The target is the medium/long-chain acyl-CoA thioesterase YigI from Alphaproteobacteria.

Target sequence: MIKTHGDYKQRLHDSFYKQGLMQTLNCKLGEVSAGKVEAIMPFDDKFTQQHGYFHGGITGVMADNAAGYAAFTLFEEDDSVVTAEYKINLLAPAQGETIIARAEVIKSGRTLSVVKSDVYTRLNGQEKHVATGLFSIMRLIGAAKKEI

Starting minibinder: VDFDREDLEELEVRFPEDIEELRRAMERAGKSPEEIREALAATRQFIARFMARLRRAVREEERAARQ

Here is the predicted structure of the unmutated complex.
Amino acid sequence: MIKTHGDYKQRLHDSFYKQGLMQTLNCKLGEVSAGKVEAIMPFDDKFTQQHGYFHGGITGVMADNAAGYAAFTLFEEDDSVVTAEYKINLLAPAQGETIIARAEVIKSGRTLSVVKSDVYTRLNGQEKHVATGLFSIMRLIGAAKKEI
Amino acid sequence: VDFDREDLEELEVRFPEDIEELRRAMERAGKSPEEIREALAATRQFIARFMARLRRAVREEERAARQ
């Protein structure tokens, strides 16, 4: 029932940590399984909005990155992904010690995946749901393969 | 996109569930009834436009597959 290919977890790990933005944000992978990705970022006052919460743009980046990689888990090793469009609903201020995105593929076709991505903040062991979004992720067949 | 008609039907069942989940999440977050109505309307509109594009893509893939 396996919609994964080869060592998709290692491929995802390698791709995720090549991103300069994730390195800058100190964002790390959490749980990864077929069609599901968790990304976790610690609080850092360099990335806050004017009231000291995580900037709303950070919430969006977390949701989008998790969504793209959730779809990525279901594609072949030479494939890449790009976000085509999304709608995000901000539910609450992003206050906490960490911000966590959890994405799950709703349906994946050959070139298009529909992904739900939810963002939480965690403070003192308690999670608050701060955003939810629906993402359209496109598979770029063969785009990760080096030109030769 | 390589979805078929059954996939579209599954999404048509699934998206109302996502809308209901959004409503409940906004209620838990203490959003006003007006904020909730506006967010649900905007999200339904997004889904409708998305589904329209998806249905068109499925028809195009079905046509291409007949060659």

All structures and binding outcomes here are computed predictions, not measurements.

Q: The starting design is our first reference, the one to beat. How is the thermodynamic favourability of binding affected by the binder mutations F46Y/R53H/E61N?

A: It is predicted to go down. All three sit in helix 2. Y46 keeps the packing against target E85, Y86 and K87, and position 61 has no lasting contact either way. H53, shorter than arginine and mostly uncharged, loses the salt bridge to target E85. That is a plausible cause, though this round cannot separate the mutations.

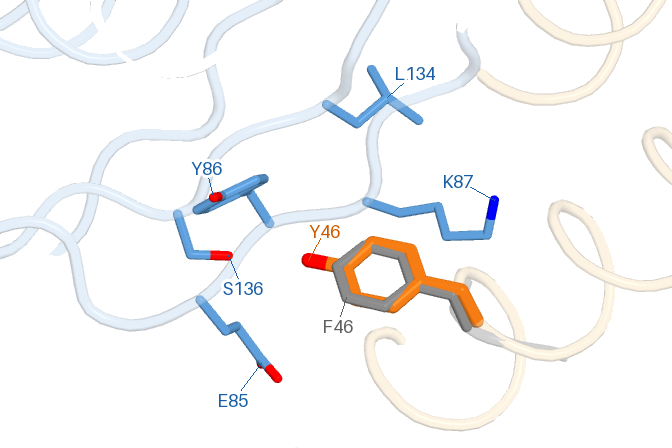
F46Y beside target E85, Y86 and K87, with the old side chain gray, the new one orange and target residues blue. The close-ups each come from a single predicted structure, whose polar contacts are dashed; the description keeps to bonds found in a majority of the models.

Q: A quick check on F3W: gain, loss, or wash?

A: A predicted loss. In the binder's N-terminal loop, F3 lies against target K107, G109, L112 and V114. W3 lets go of L112 and V114, and binder D2 loses its salt bridge to target R110. The indole may be too bulky to settle where phenylalanine does.

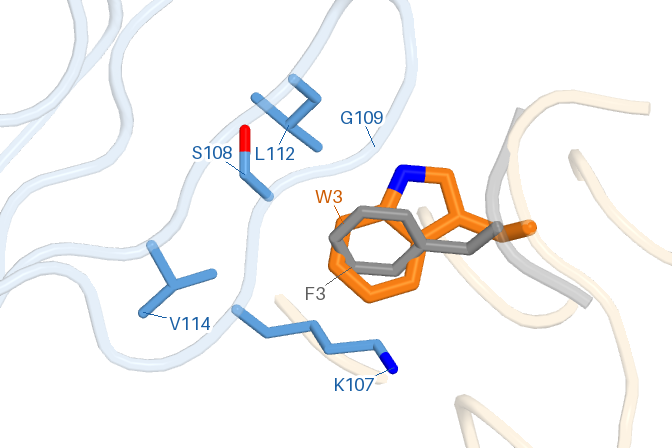
F3W with target K107, G109, L112 and V114.

Q: What happens to affinity when R14K is introduced into the binder?

A: Predicted affinity falls sharply. In helix 1, R14 rests on target I106, which lysine only grazes, and the bridge from binder D2 to target R110 again disappears. The charge is unchanged, so poorer packing may be the cost.

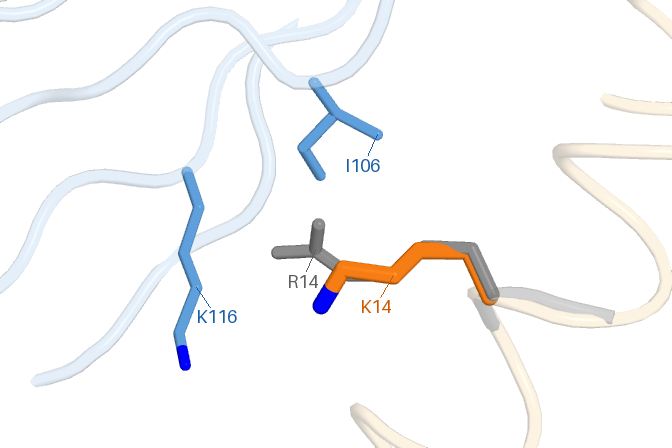
R14K near target I106 and K116.

Q: Compare the D18Y variant with the reference: which binds more tightly?

A: The variant, by a wide predicted margin, and it becomes the reference. D18, in helix 1, hardly reaches the target. Y18 packs against target K116 and L134 and hydrogen-bonds to T132 and the G133 backbone. Nearby, binder L11 now meets target K107, and binder R14 bonds to the backbone of target I106. Covering this partly nonpolar strand surface probably supplies the gain. Binder D2 loses its salt bridge here too, so that bridge looks dispensable.

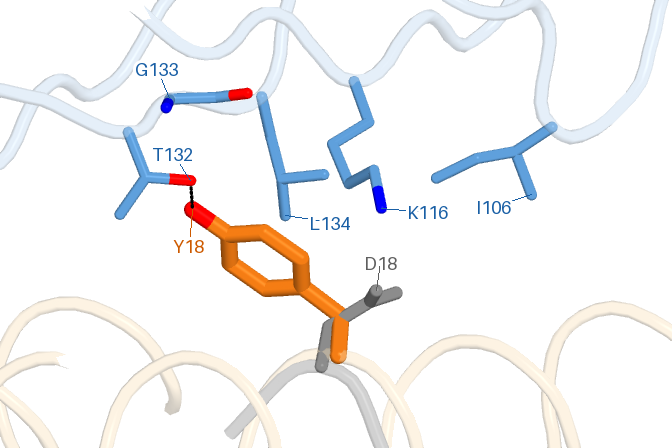
D18Y among target K116, T132, G133 and L134.

Q: Would F3V/E10Q/A29V strengthen the binder's grip?

A: No, the modelled grip is much weaker. The small V3 leaves target K107 and G109 and only brushes L112, while binder D2 loses a hydrogen bond to the backbone of target R110. In helix 1, Q10 trades a salt bridge with target K107 for a hydrogen bond, and V29 stays on target L91. Lost loop packing and lost charge pairing could both contribute.

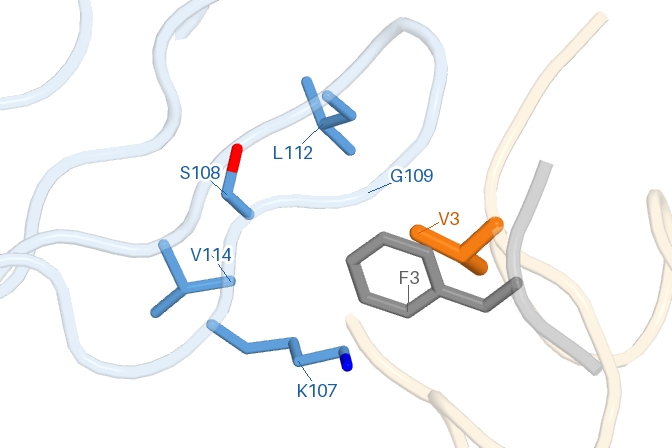
F3V with target K107, G109 and L112.

Q: Would D2G/Y18I/R44E be preferred over the reference for engaging the target?

A: No, neither is predicted to bind better, so the reference stays. G2 gives up hydrogen bonds to target R110 and T111, but the backbone of binder V1 bonds to both instead. I18 loses tyrosine's hydrogen bonds yet packs against target I106, K116 and L134. Position 44, in helix 2, stays out of contact. Packing may matter more than hydrogen bonding at position 18, although the rearranged loop could mask a cost.

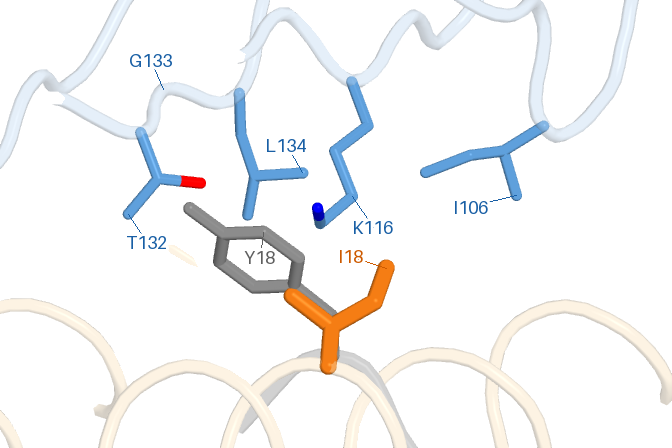
Y18I among target I106, K116 and L134.

Q: How does F50H affect the favourability of binding?

A: It goes down in the prediction. F50, in helix 2, covers target L112 and V114, whereas histidine abandons them for a hydrogen bond to target E85. The polar contact apparently does not repay the lost hydrophobic cover.

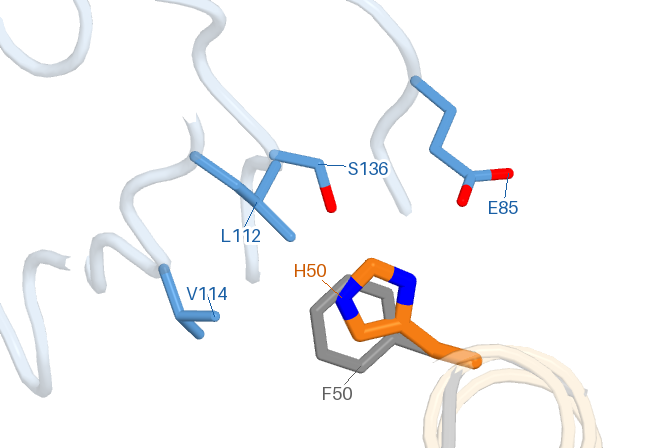
F50H near target E85, L112 and V114.

Q: Now A39S: gain, loss, or wash?

A: A predicted wash, and it is not kept. Either small side chain at this helix 2 position only skims target N89, so the added hydroxyl seems to have little to do. Binder F3 slips off target K107 at no evident cost.

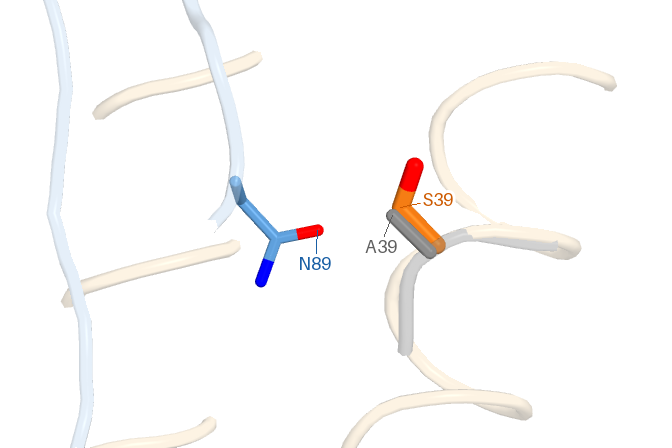
A39S beside target N89.

Q: What happens to affinity with M26L/F46W/R53K?

A: Predicted affinity rises, and all three mutations join the reference. In helix 1, L26 settles against target L91, which methionine scarcely reaches. The larger W46 ring keeps target E85, Y86 and K87 and extends to L134, while K53 preserves the salt bridge to target E85. Added hydrophobic contact is the likely reason, but no single mutation can take the credit.

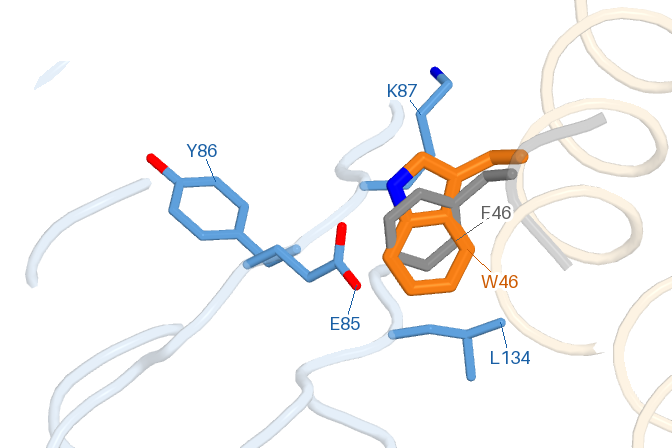
F46W with target E85, Y86, K87 and L134.

Q: Set R59A beside the reference: which binds more tightly?

A: Neither; they are computed to be equivalent, and R59 stays. This position, late in helix 2, has no stable target contact with either side chain.

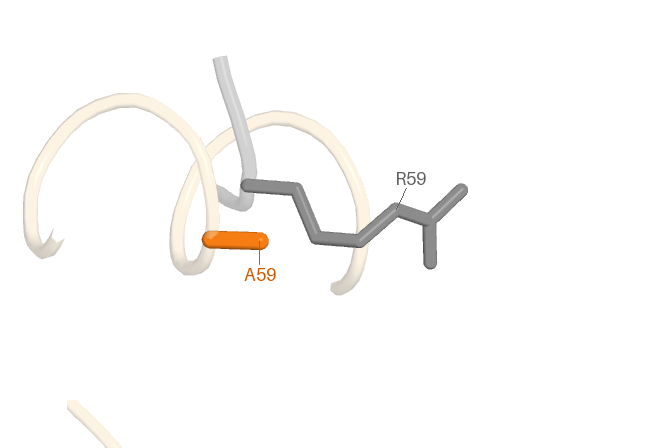
R59A, with no target residue close enough to draw.

Q: Would F3L/R14K/L26E tighten the binder's hold?

A: No, predicted binding stays roughly where it is, and the reference stands. L3 keeps target G109 but loses K107 and L112. K14 loses the backbone hydrogen bond to target I106, and E26 still lies against target L91. Unlike in the earlier R14K round, lysine packs against I106, which may be why it is tolerated. The contacts do not explain why thinner packing at position 3 shows no cost here.

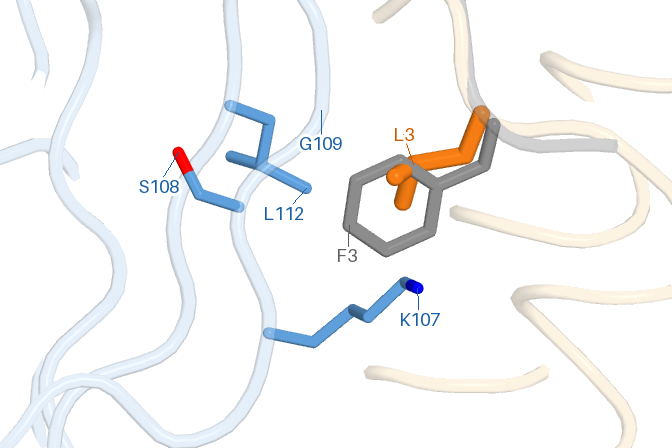
F3L with target K107, G109 and L112.

Q: Would V1M/Y18L/K53A be preferred over the reference?

A: No, the reference is expected to bind better. At the N-terminus, M1 loses valine's contact with target L112. L18 meets target I106 and K116 but gives up L134 and tyrosine's hydrogen bonds, and A53 cannot pair with target E85. Any of these could matter, though the E85 bridge is also missing in the first round.

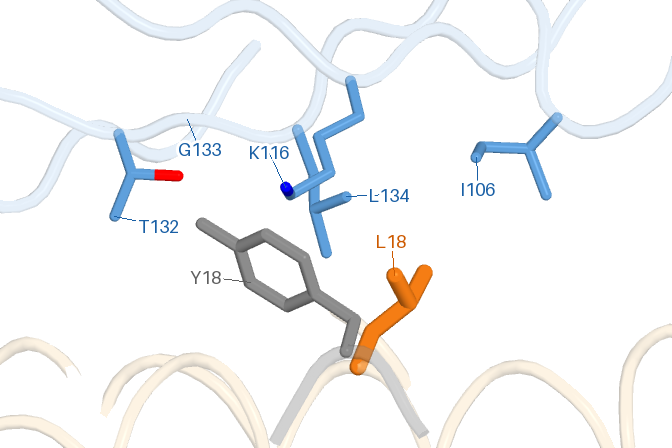
Y18L among target I106, K116 and L134.

Q: How is the favourability of binding affected by L22F?

A: It is predicted to be essentially unaffected, so L22 stays. In helix 1, leucine touches target N89, and phenylalanine adds L91 and T132. Elsewhere, binder D2 gains target T111 while binder F3 loses target K107. The broader contact brings no clear benefit.

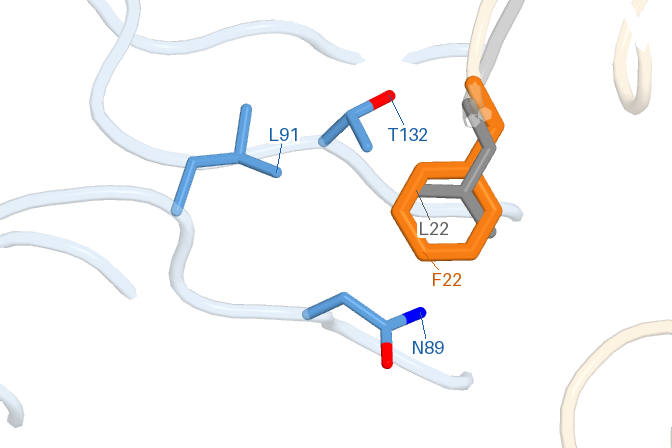
F22 of the L22F mutation beside target N89, L91 and T132.

Q: And F15Y: gain, loss, or wash?

A: A predicted loss. Both rings reach from helix 1 to target V114 and L134, so the contacts alone do not account for it. One possibility is that tyrosine's hydroxyl sheds water on this greasy patch without finding a partner.

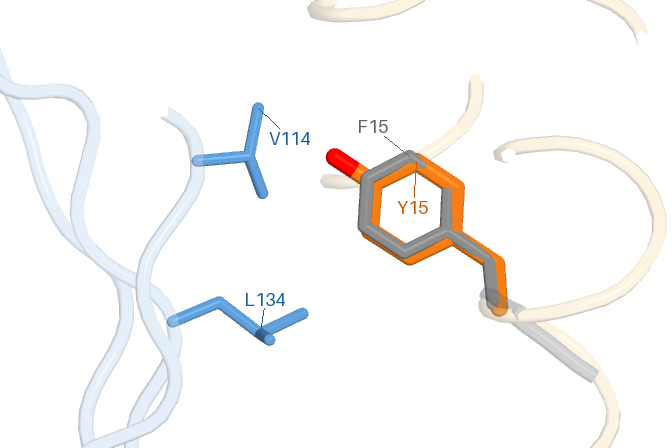
F15Y against target V114 and L134.

Q: What happens to affinity when A29W is introduced?

A: Modelled affinity holds steady, and A29 is retained. Tryptophan leaves target L91 for A92 and K128 and hydrogen-bonds to the H129 backbone. Binder A25 and K31 also stop packing against target L91, so the new contacts may merely offset those lost.

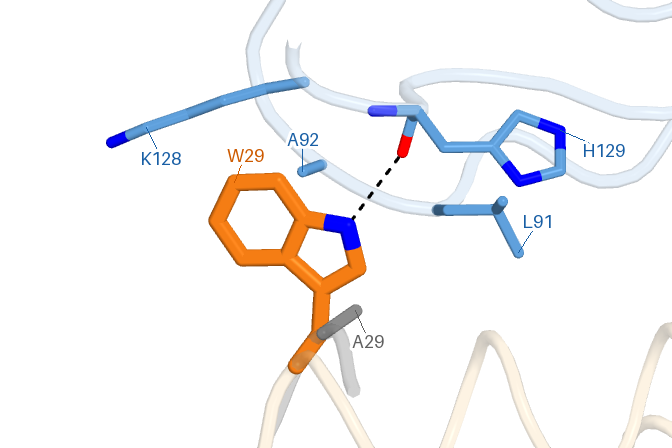
A29W with target L91, A92, K128 and H129.

Q: Compare A42R with the reference: which binds more tightly?

A: Neither; their predicted binding looks equivalent, and the mutation is not kept. A42, in helix 2, makes only glancing contact with target K87. Arginine puts a positive charge near that lysine, and perhaps these flexible side chains have room to ease the repulsion.

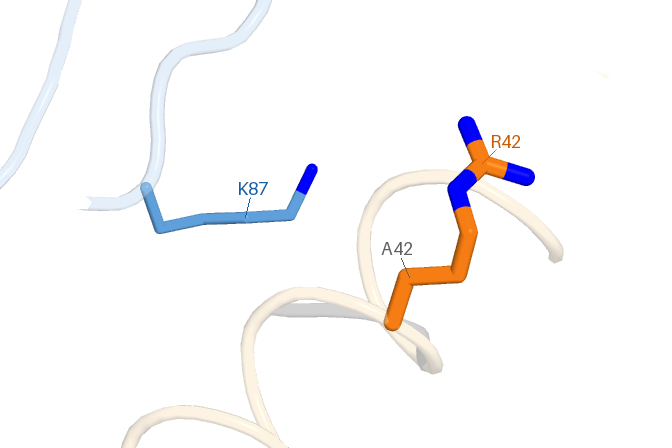
A42R beside target K87.

The best design overall carries D18Y/M26L/F46W/R53K. It is predicted to bind far better than the start, and its interface is modelled with confidence.

Final sequence: VDFDREDLEELEVRFPEYIEELRRALERAGKSPEEIREALAATRQWIARFMAKLRRAVREEERAARQ

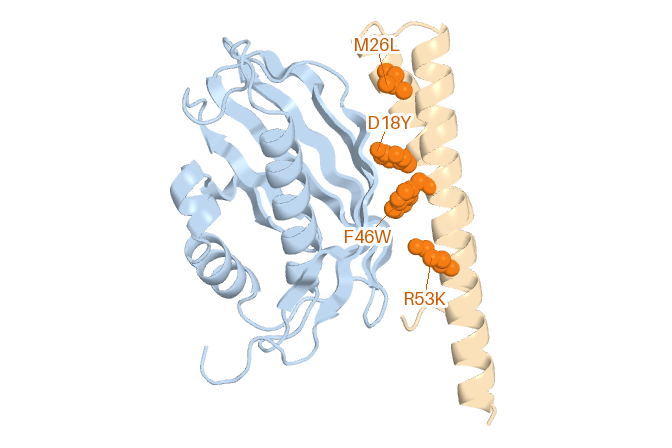
The final complex, with the target pale blue, the binder pale orange and side chains that differ from the start as orange spheres.

So what does this target want from a binder? The predictions favour nonpolar cover over its strands. The clearest evidence is at binder position 18, where tyrosine against target K116 and L134 far outperforms aspartate, and isoleucine is tolerated in combination. Binder F15 and F50 suit the patch of target L112, V114 and L134. Binder W46 and L26, introduced together with K53, extend the cover over target L134 and L91.

Around that core, the favoured designs pair charges: binder D7 and E10 with target K107, binder E21 with target K116, and lysine or arginine at binder position 53 with target E85. Phenylalanine at 3 and arginine at 14 are the safer choices, although one combination tolerates replacing both.

The predictions argue against polar rings at binder positions 15 and 50, against tryptophan at 3 and, less directly, against removing the charge at 10 or 53. Extra bulk at 22, 29 or 42 and the mutations at 39 and 59 bring no predicted gain.